Antibody variants against a bacterial YlxR domain protein

The starting design is an antibody Fv that sits against a largely helical face of a bacterial YlxR domain-containing protein and reaches the loop near its C-terminus. All structures and binding changes here come from a structure prediction model's assessment of each interface, and none is measured.

Target sequence: MAKTRHIPERRCVACGQKLPKRDLIRVVRTPQGTVTVDPTGKGAGRGAYICTSSDCWSKGLSKGNLDRSLAVSISAEDRDRILDFYRQHVSGTTVTTQ

Starting design: VH: QVQLVQSGAEVKKPGSSVKVSCKASGYDINDYPINWVRQAPGQGLEYLGIITVLLGLINYNEKFKGRVTITADKSTSTAYMELSSLRSEDTAVYYCARFSDPTRSSKDYTAVWGQGTMVTVSS VL: DVVMTQSPLSLPVTLGQPASISCRSSQSLLNFDGFNALYWFQQRPGQSPRRLIYQASNRDSGVPDRFSGSGSGTDFTLKISRVEAEDVGVYYCMQTLQLPFTFGQGTKLEIK

Backbone model:
């Protein structure tokens, strides 16, 4: 009999959808208080997960969903760096949801 | 300096497959997504799909889903596009390209195209 | 899919005269960051495409200032203030808001 694989799932902090962890992007508040994207998922600190949807990134960065989930007021510098990551790696990977 | 260097032209028979390589020179493909685009002779541009190596994300144009496979090898900084079940209408120049908006940390070479790979499908 | 529609598809222009190319999208391209997700490309005969404009209105490095992009939402324009012989080629708009990315049909610019 084949073993059942456990696929870890997390909820997107913006839309609440439960997705496989590998389909989400982790944003972490490090022990030093810096907020940054954690592409490997292995960074130390409190994490929040967000899907690749433009609407979810709007809510995460602009509507405060990441701030609330990470229990921090994200600095302007950290916010700019996270937005640069979005533009470089995430923007344009959004699929149409129906 | 920053270049996407593609494999050479190929002549293929209908029903076969082709695999086009795209080596990132002057940067690591882990740093930017790679897009695949084709252009039939005398025709416009047609999008095939994208790989975001850093995030492990791959998305295909639904029109080609099932025939297109996009992969990458981080150790060689090379992306690949394979098109299966080739037909004569798949005759085209195939491009890899990276596109991003300039950022504070990455202002130059944020839109780079490979030189193109001609794939000819004929009996 | 977002449908991109260019006009005209063929654009004969006299050297030194202005040229204007329209691109329309089937839905708004305005992203949450306040920028329109639209590129303009130039493809000279026998060459790979080259990006001219990103975010609808920003010129890429090394693009001559006679090229300008404008528009927002669903209606975009590429203008060449004074056409030169080297501007011959096909121009494409492309939306980058969502996958699959989609191109306009292309506008072939010719010197008449």
């Amino acid at each position: 009999m084949a073993k059942t694989r456990h696929i870890p799932e997390r909820r997107c902090v913006a839309c609440g959808q439960k997705l496989p962890k590998r389909d989400l992007i982790r944003v972490v508040r490090t022990p030093q208080g810096t907020v940054t994207v954690d592409p490997t998922g292995k960074g130390a600190g409190r994490g929040a997960y967000i899907c690749t949807s433009s609407d979810c990134w709007s809510k995460g960065l602009s509507k405060g969903n990441l701030d609330r989930s990470l229990a921090v007021s994200i600095s302007a510098e950290d916010r700019d760096r996270i937005l640069d990551f979005y533009r470089q790696h995430v923007s344009g990977t959004t699929v149409t949801t129906q | 300096q920053v270049q996407l260097v593609q494999s050479g032209a190929e002549v293929k028979k209908p029903g076969s497959s082709v695999k086009v390589s795209c080596k990132a020179s002057g940067y690591d493909i882990n740093d930017y997504p790679i897009n695949w685009v084709r252009q039939a002779p005398g025709q416009g541009l047609e999008y095939l799909g994208i790989i975001t190596v850093l995030l492990g994300l791959i998305n295909y144009n639904e029109k080609f889903k099932g025939r297109v496979t996009i992969t990458a090898d981080k150790s060689t900084s090379t992306a690949y596009m394979e098109l299966s079940s080739l037909r004569s209408e798949d005759t085209a120049v195939y491009y890899c390209a990276r596109f991003s908006d300039p950022t504070r940390s990455s202002k130059d070479y944020t839109a780079v195209w490979g030189q193109g790979t001609m794939v000819t499908v004929s009996s | 899919d977002v449908v991109m529609t260019q006009s005209p598809l063929s654009l004969p222009v006299t050297l030194g005269q202005p040229a204007s190319i329209s691109c329309r999208s089937s839905q708004s391209l305005l992203n949450f960051d306040g920028f329109n997700a639209l590129y303009w490309f130039q493809q000279r005969p026998g060459q790979s495409p080259r990006r001219l404009i990103y975010q609808a209105s920003n010129r890429d490095s090394g693009v001559p200032d006679r090229f300008s992009g404008s528009g927002s939402g669903t209606d975009f324009t590429l203008k060449i203030s004074r056409v030169e012989a080297e501007d011959v080629g096909v121009y494409y708009c492309m939306q980058t808001l969502q996958l699959p990315f989609t191109f306009g049909q292309g506008t072939k610019l010719e010197i008449k």

Numbering is sequential along each chain, and antibody residues are marked heavy or light. Heavy Leu54 and Leu55 together cover target Ile25, Pro39, Phe85 and His89, while light Phe32 lies against target Ser54, Trp57, Ser58, Leu83 and Tyr86. Salt bridges join heavy Arg104 to target Asp80 and light Asp33 to target Arg87. Light Leu99 follows the target loop from Gly92 to Thr94. Each mutant is compared with the parent, the best design up to that point.

What does heavy Tyr32→Ala do in CDR-H1?

Result: Predicted binding is about unchanged, and the parent stays. The tyrosine rests on target Gln88, whereas alanine only grazes Gln88 and His89. The ring apparently contributes little in this setting.

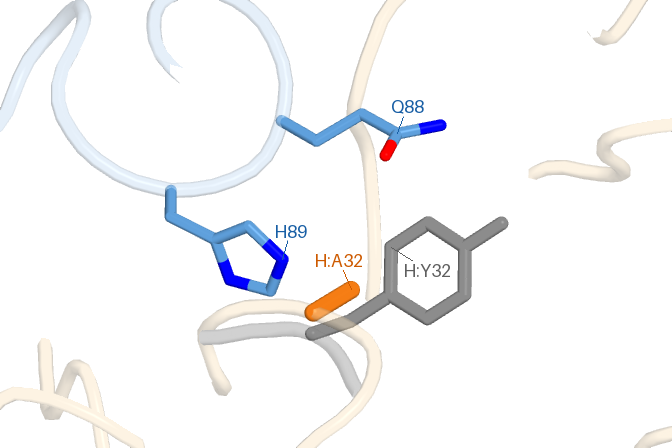
Heavy Tyr32→Ala beside target Gln88 and His89, with the old side chain gray, the new one orange and target residues blue. The close-ups each come from a single predicted structure, whose polar contacts are dashed; the discussion ignores those that don't recur across predictions.

How does light Phe101→Ile fare in CDR-L3?

Result: The mutant scores above the parent and replaces it. Phenylalanine touches target Gly92, but isoleucine makes no lasting contact. Elsewhere, light Asp33 gains packing against target Arg87, and heavy Leu55 loses target His89. These contacts do not readily explain the gain.

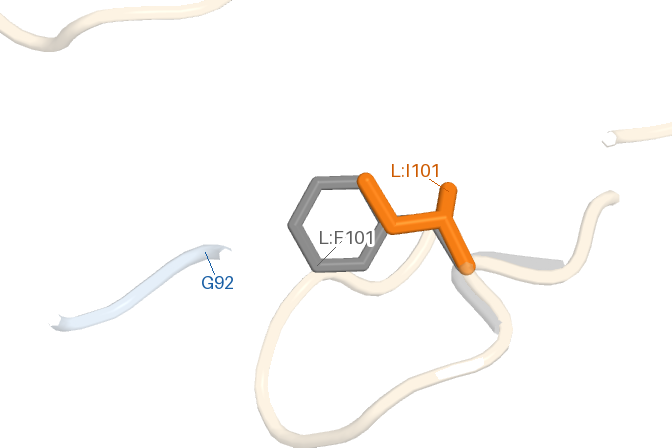
Light Phe101→Ile near target Gly92.

What follows from heavy Tyr32→Phe / heavy Arg104→Phe / light Phe32→Tyr?

Result: The predicted effect is negative. Heavy Phe32 keeps target Gln88, and heavy Phe104 in CDR-H3 spreads over target Asp80, Leu83, Asp84 and Arg87, though without a charge to complement Asp80. Light Tyr32 in CDR-L1 picks up target Ser54 but loses Trp57, Leu61 and Tyr86. The missing charge or the reduced hydrophobic packing could be responsible, and none of the mutations is kept.

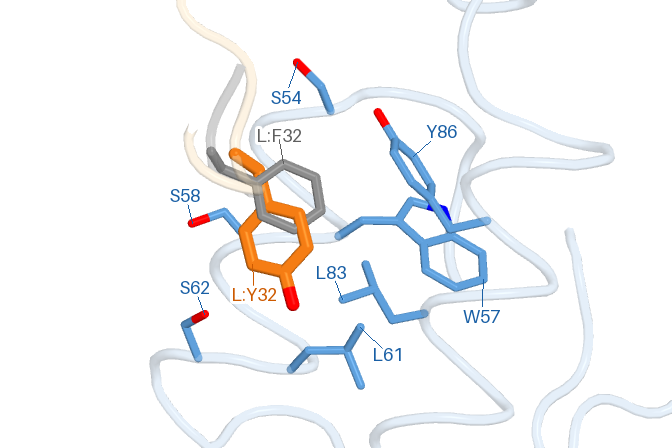
Light Phe32→Tyr among target Ser54, Trp57, Ser58, Leu61, Leu83 and Tyr86.

How does heavy Ile50→Thr / light Asp33→Trp compare with the parent?

Result: It scores far below. In the parent, heavy Ile50 in CDR-H2 touches target Thr93, and light Asp33 in CDR-L1 pairs with target Arg87. The mutant cannot be placed reliably, so its contacts are unknown. Replacing a salt bridge partner with a bulky indole is a plausible cause, but the mutations are not separated.

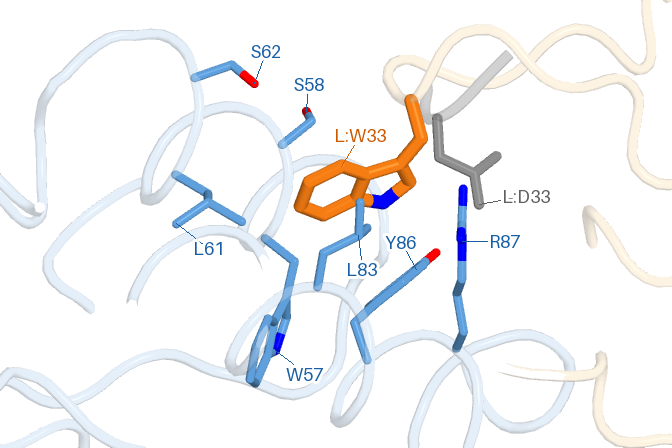
Light Asp33→Trp with target Trp57, Leu83, Tyr86, Arg87 and nearby residues.

Does adding a hydroxyl in CDR-L1, through light Phe35→Tyr, matter?

Result: The computed effect is neutral, and the parent stands. Either ring lies against target Arg87, as aromatic faces often do with arginine, and the hydroxyl adds no target contact.

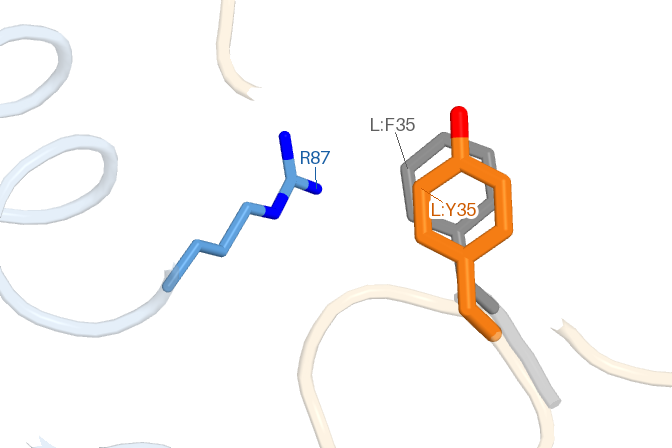
Light Phe35→Tyr beside target Arg87.

What happens with light Ala37→Tyr / light Leu99→Gln / light Ile101→Phe?

Result: The combination is predicted to improve binding and becomes the parent. In CDR-L1, light Tyr37 reaches target Arg87 and Ser91, where alanine has no stable contact. Light Gln99 covers less of the target loop than leucine, and its backbone hydrogen bond moves from Thr94 to Gly92. The restored light Phe101 only brushes that loop, while heavy Asn59 gains a hydrogen bond to the backbone of target Thr94. Filling space and resettling the loop may both help, though no single mutation can take the credit.

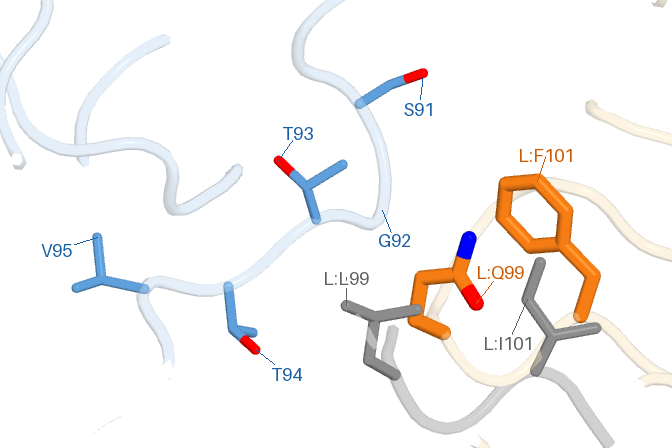
Light Leu99→Gln / light Ile101→Phe along target Ser91 to Val95.

What is the effect of light Asn31→His in CDR-L1?

Result: It is computed to be strongly unfavorable. Histidine keeps the hydrogen bond to target Ser54 and adds both a bond and packing with Tyr86, but light Phe32 loses its own contact with that tyrosine. The larger side chain may crowd its neighbor, so new contacts need not mean a better fit.

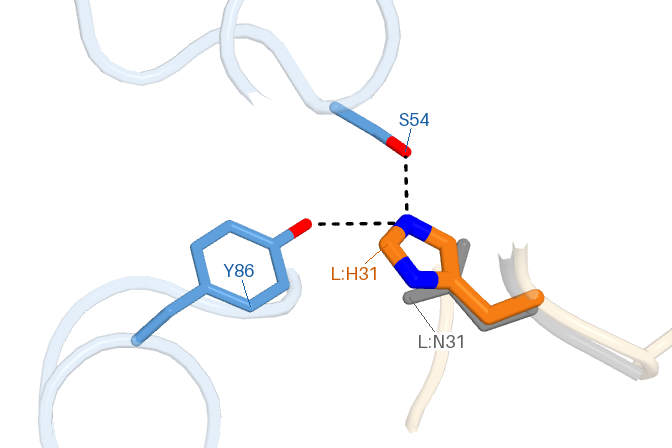
Light Asn31→His with target Ser54 and Tyr86.

Where does heavy Arg104→Gln / light Phe32→Glu / light Phe35→Ile rank?

Result: This mutant scores far below the parent, and its placement on the target is uncertain. It removes the charge that pairs with target Asp80, the ring against Trp57, Leu83 and Tyr86, and the ring against Arg87. A carboxylate would probably suit the hydrophobic patch poorly, although any of the losses could contribute.

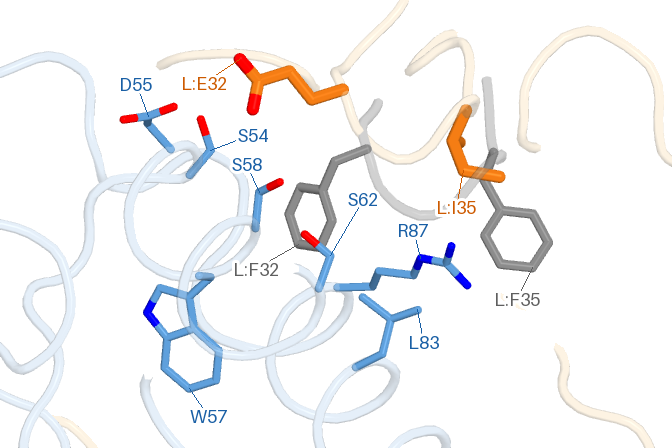
Light Phe32→Glu / light Phe35→Ile with target Trp57, Ser58, Leu83, Arg87 and nearby residues.

What does heavy Asp101→Phe / heavy Ser105→Trp do in CDR-H3?

Result: The predicted effect is positive, and both mutations pass into the parent. Heavy Phe101 trades a salt bridge with target Arg87 for packing and a backbone hydrogen bond with Gln88. Where serine hardly reaches target Asp84, heavy Trp105 lies across Glu77, Asp80, Arg81 and Asp84. Heavy Thr103 also gains a hydrogen bond to target Asp84. The pair likely helps by covering more of the helix, whose charged side chains have carbon stems that a ring can rest on.

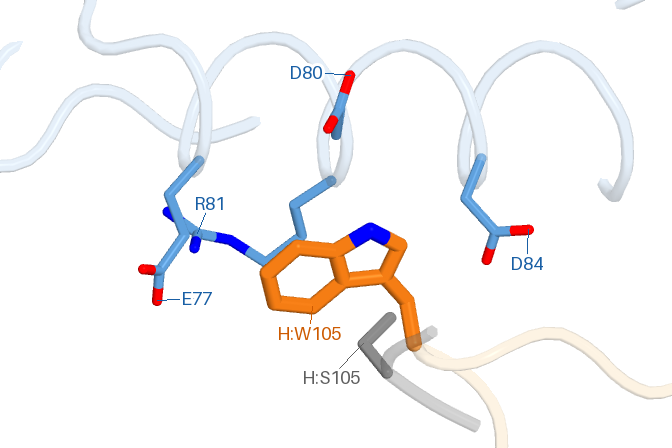
Heavy Ser105→Trp with target Glu77, Asp80, Arg81 and Asp84.

How does heavy Leu54→His / heavy Ser106→Thr fare?

Result: It scores about level with the parent, which is retained. In CDR-H2, histidine gives up leucine's contact with target Phe85 and only skims Pro39. Heavy Thr106, like serine, stays at the fringe of target Asp84 and Gln88. A hydrogen bond gained between light Asn31 and target Ser54 may offset the lost packing, or that packing may matter little.

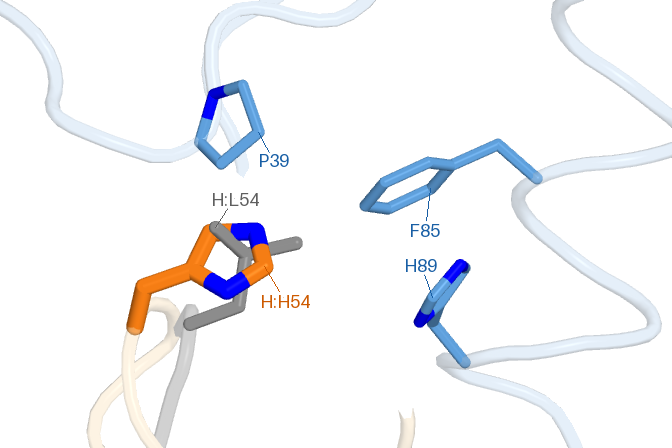
Heavy Leu54→His near target Pro39, Phe85 and His89.

What comes of heavy Ser100→Trp / light Tyr37→Gln / light Gln98→Glu?

Result: These mutations are predicted to impair binding. Heavy position 100 and light position 98 have marginal contact before and after, with target Gln88 and Gly92 respectively. The clearest local change is that light Gln37 loses tyrosine's packing on target Ser91, a possible but unisolated cause.

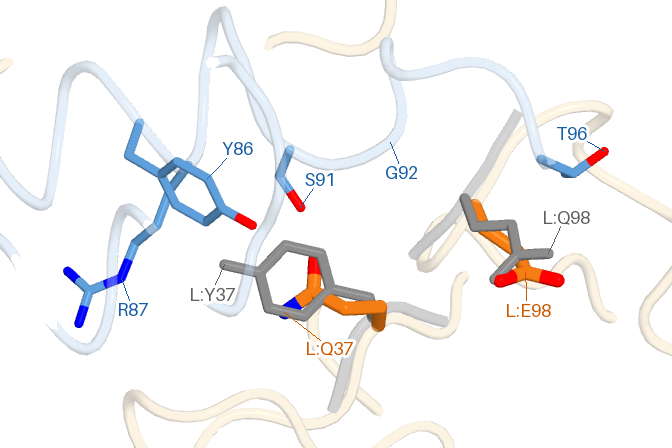
Light Tyr37→Gln / light Gln98→Glu near target Tyr86, Arg87, Ser91 and Gly92.

How does light Phe32→Tyr / light Thr96→Ser compare?

Result: The pair is computed to be unfavorable. Light Tyr32 retains only target Ser58 from phenylalanine's broad patch, and light Asn31 loses a hydrogen bond to target Tyr86. Gains elsewhere, including a backbone hydrogen bond from light Ser96 to target Ser91, do not compensate. Both mutants carrying light Tyr32 lose target Trp57 and Tyr86 at that position, suggesting that the hydroxyl fits poorly.

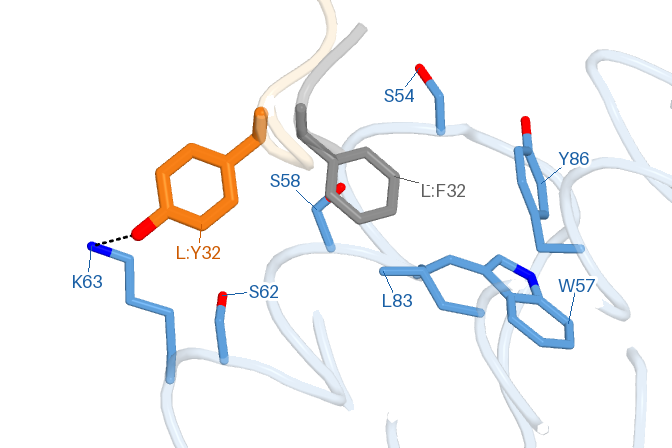
Light Phe32→Tyr among target Ser54, Trp57, Ser58, Leu83 and Tyr86.

What happens in CDR-L1 with light Asn31→Leu / light Tyr37→Glu?

Result: The mutant scores below the parent. Leucine touches target Tyr86 but cannot make asparagine's hydrogen bond, and glutamate scarcely reaches target Ser91, on which the tyrosine rests. Either loss could account for the drop.

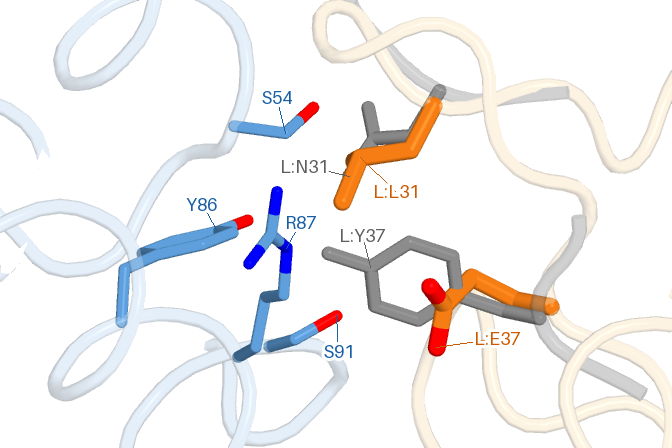
Light Asn31→Leu / light Tyr37→Glu with target Ser54, Tyr86, Arg87 and Ser91.

What is the effect of heavy Leu55→Tyr / heavy Ser100→Asp / light Gln99→Arg?

Result: The predicted effect is strongly negative. Heavy Tyr55 keeps target Ile25, Pro39 and Phe85 but loses His89, while heavy Leu54 comes off target Phe85. Light Arg99 touches target Gly92 and Thr94 without the backbone hydrogen bond to Gly92, and heavy Asp100 remains peripheral. Heavy Thr103 also loses its bond to target Asp84. Disturbing several regions at once may explain the size of the fall.

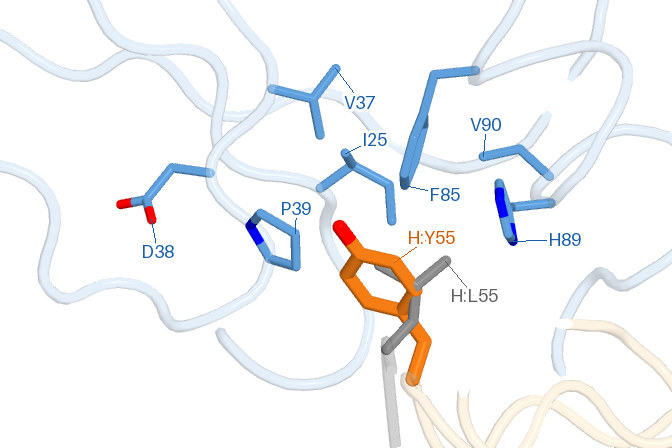
Heavy Leu55→Tyr with target Ile25, Pro39, Phe85, His89 and nearby residues.

Where does heavy Asn59→Asp / heavy Ser100→Lys / light Leu97→Phe rank?

Result: Predicted binding hardly moves, so the parent stays. In CDR-H2, aspartate preserves asparagine's hydrogen bonds to target Thr94, and heavy Lys100 only grazes target Gln88. Light Phe97 loses a backbone hydrogen bond to target Gly92, perhaps balanced by new packing elsewhere on target Leu83 and Arg87.

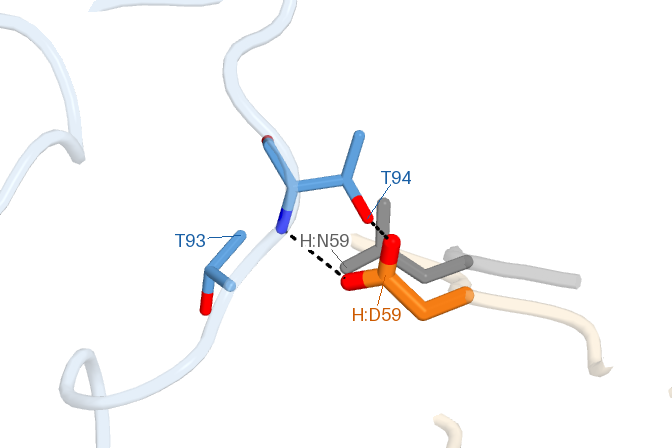
Heavy Asn59→Asp beside target Thr93 and Thr94.

What does light Phe35→Tyr do in the present parent?

Result: The computed effect is again neutral, and the mutation is not kept. Both rings rest on target Arg87, so the hydroxyl appears dispensable in either background.

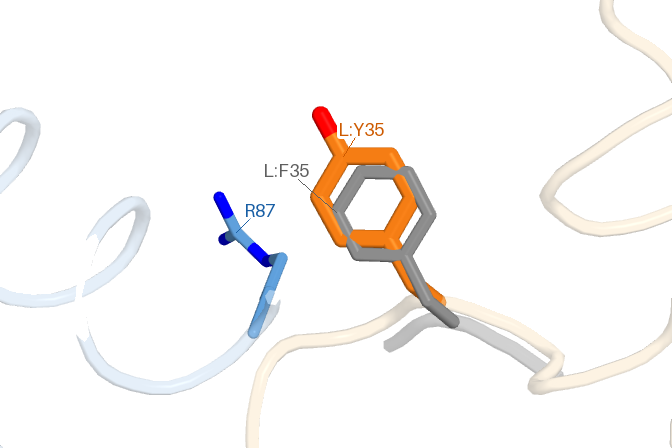
Light Phe35→Tyr next to target Arg87.

The best design overall carries heavy Asp101→Phe / heavy Ser105→Trp / light Ala37→Tyr / light Leu99→Gln, with light Phe101 as at the start. It scores far above the starting design, and its interface is predicted with confidence.

Final design: VH: QVQLVQSGAEVKKPGSSVKVSCKASGYDINDYPINWVRQAPGQGLEYLGIITVLLGLINYNEKFKGRVTITADKSTSTAYMELSSLRSEDTAVYYCARFSFPTRWSKDYTAVWGQGTMVTVSS VL: DVVMTQSPLSLPVTLGQPASISCRSSQSLLNFDGFNYLYWFQQRPGQSPRRLIYQASNRDSGVPDRFSGSGSGTDFTLKISRVEAEDVGVYYCMQTLQQPFTFGQGTKLEIK

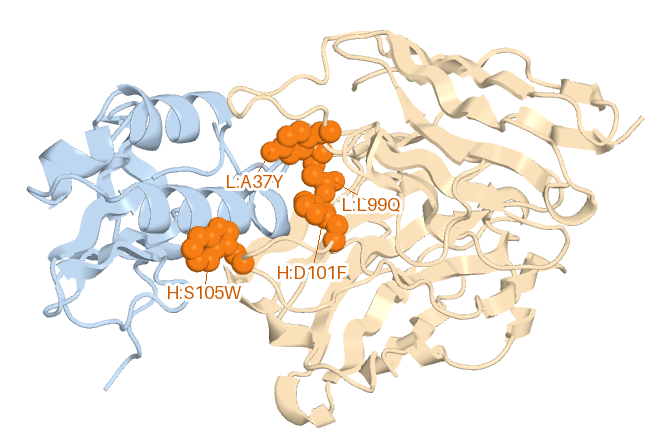
The whole final complex, with the target pale blue, the binder pale orange and side chains that differ from the start as orange spheres.

On the light chain, the predictions favor phenylalanine at position 32 against target Trp57, Leu83 and Tyr86, flanked by a small hydrogen-bonding light Asn31 and an acidic light Asp33 for target Arg87. Light position 35 accepts phenylalanine or tyrosine over that arginine. Light Tyr37 supplies a ring for target Ser91, and the backbones of light Leu97 and Gln99 bond to target Gly92.

On the heavy chain, they favor aromatic residues at positions 101 and 105 along the target helix from Glu77 to Gln88, with heavy Thr103 and Arg104 as polar partners for target Asp84 and Asp80. Aliphatic heavy Leu55 suits the patch around target Phe85, and heavy position 59 bonds to target Thr94 as either asparagine or aspartate. Heavy positions 32, 54 and 106 appear more tolerant.

The predictions argue most directly against histidine at light position 31. With less certainty, because the mutations come in groups, they also disfavor a hydroxyl or charge at light position 32, losing the ring at light position 37, tyrosine at heavy position 55, arginine at light position 99, and removing the charge of light Asp33 or heavy Arg104.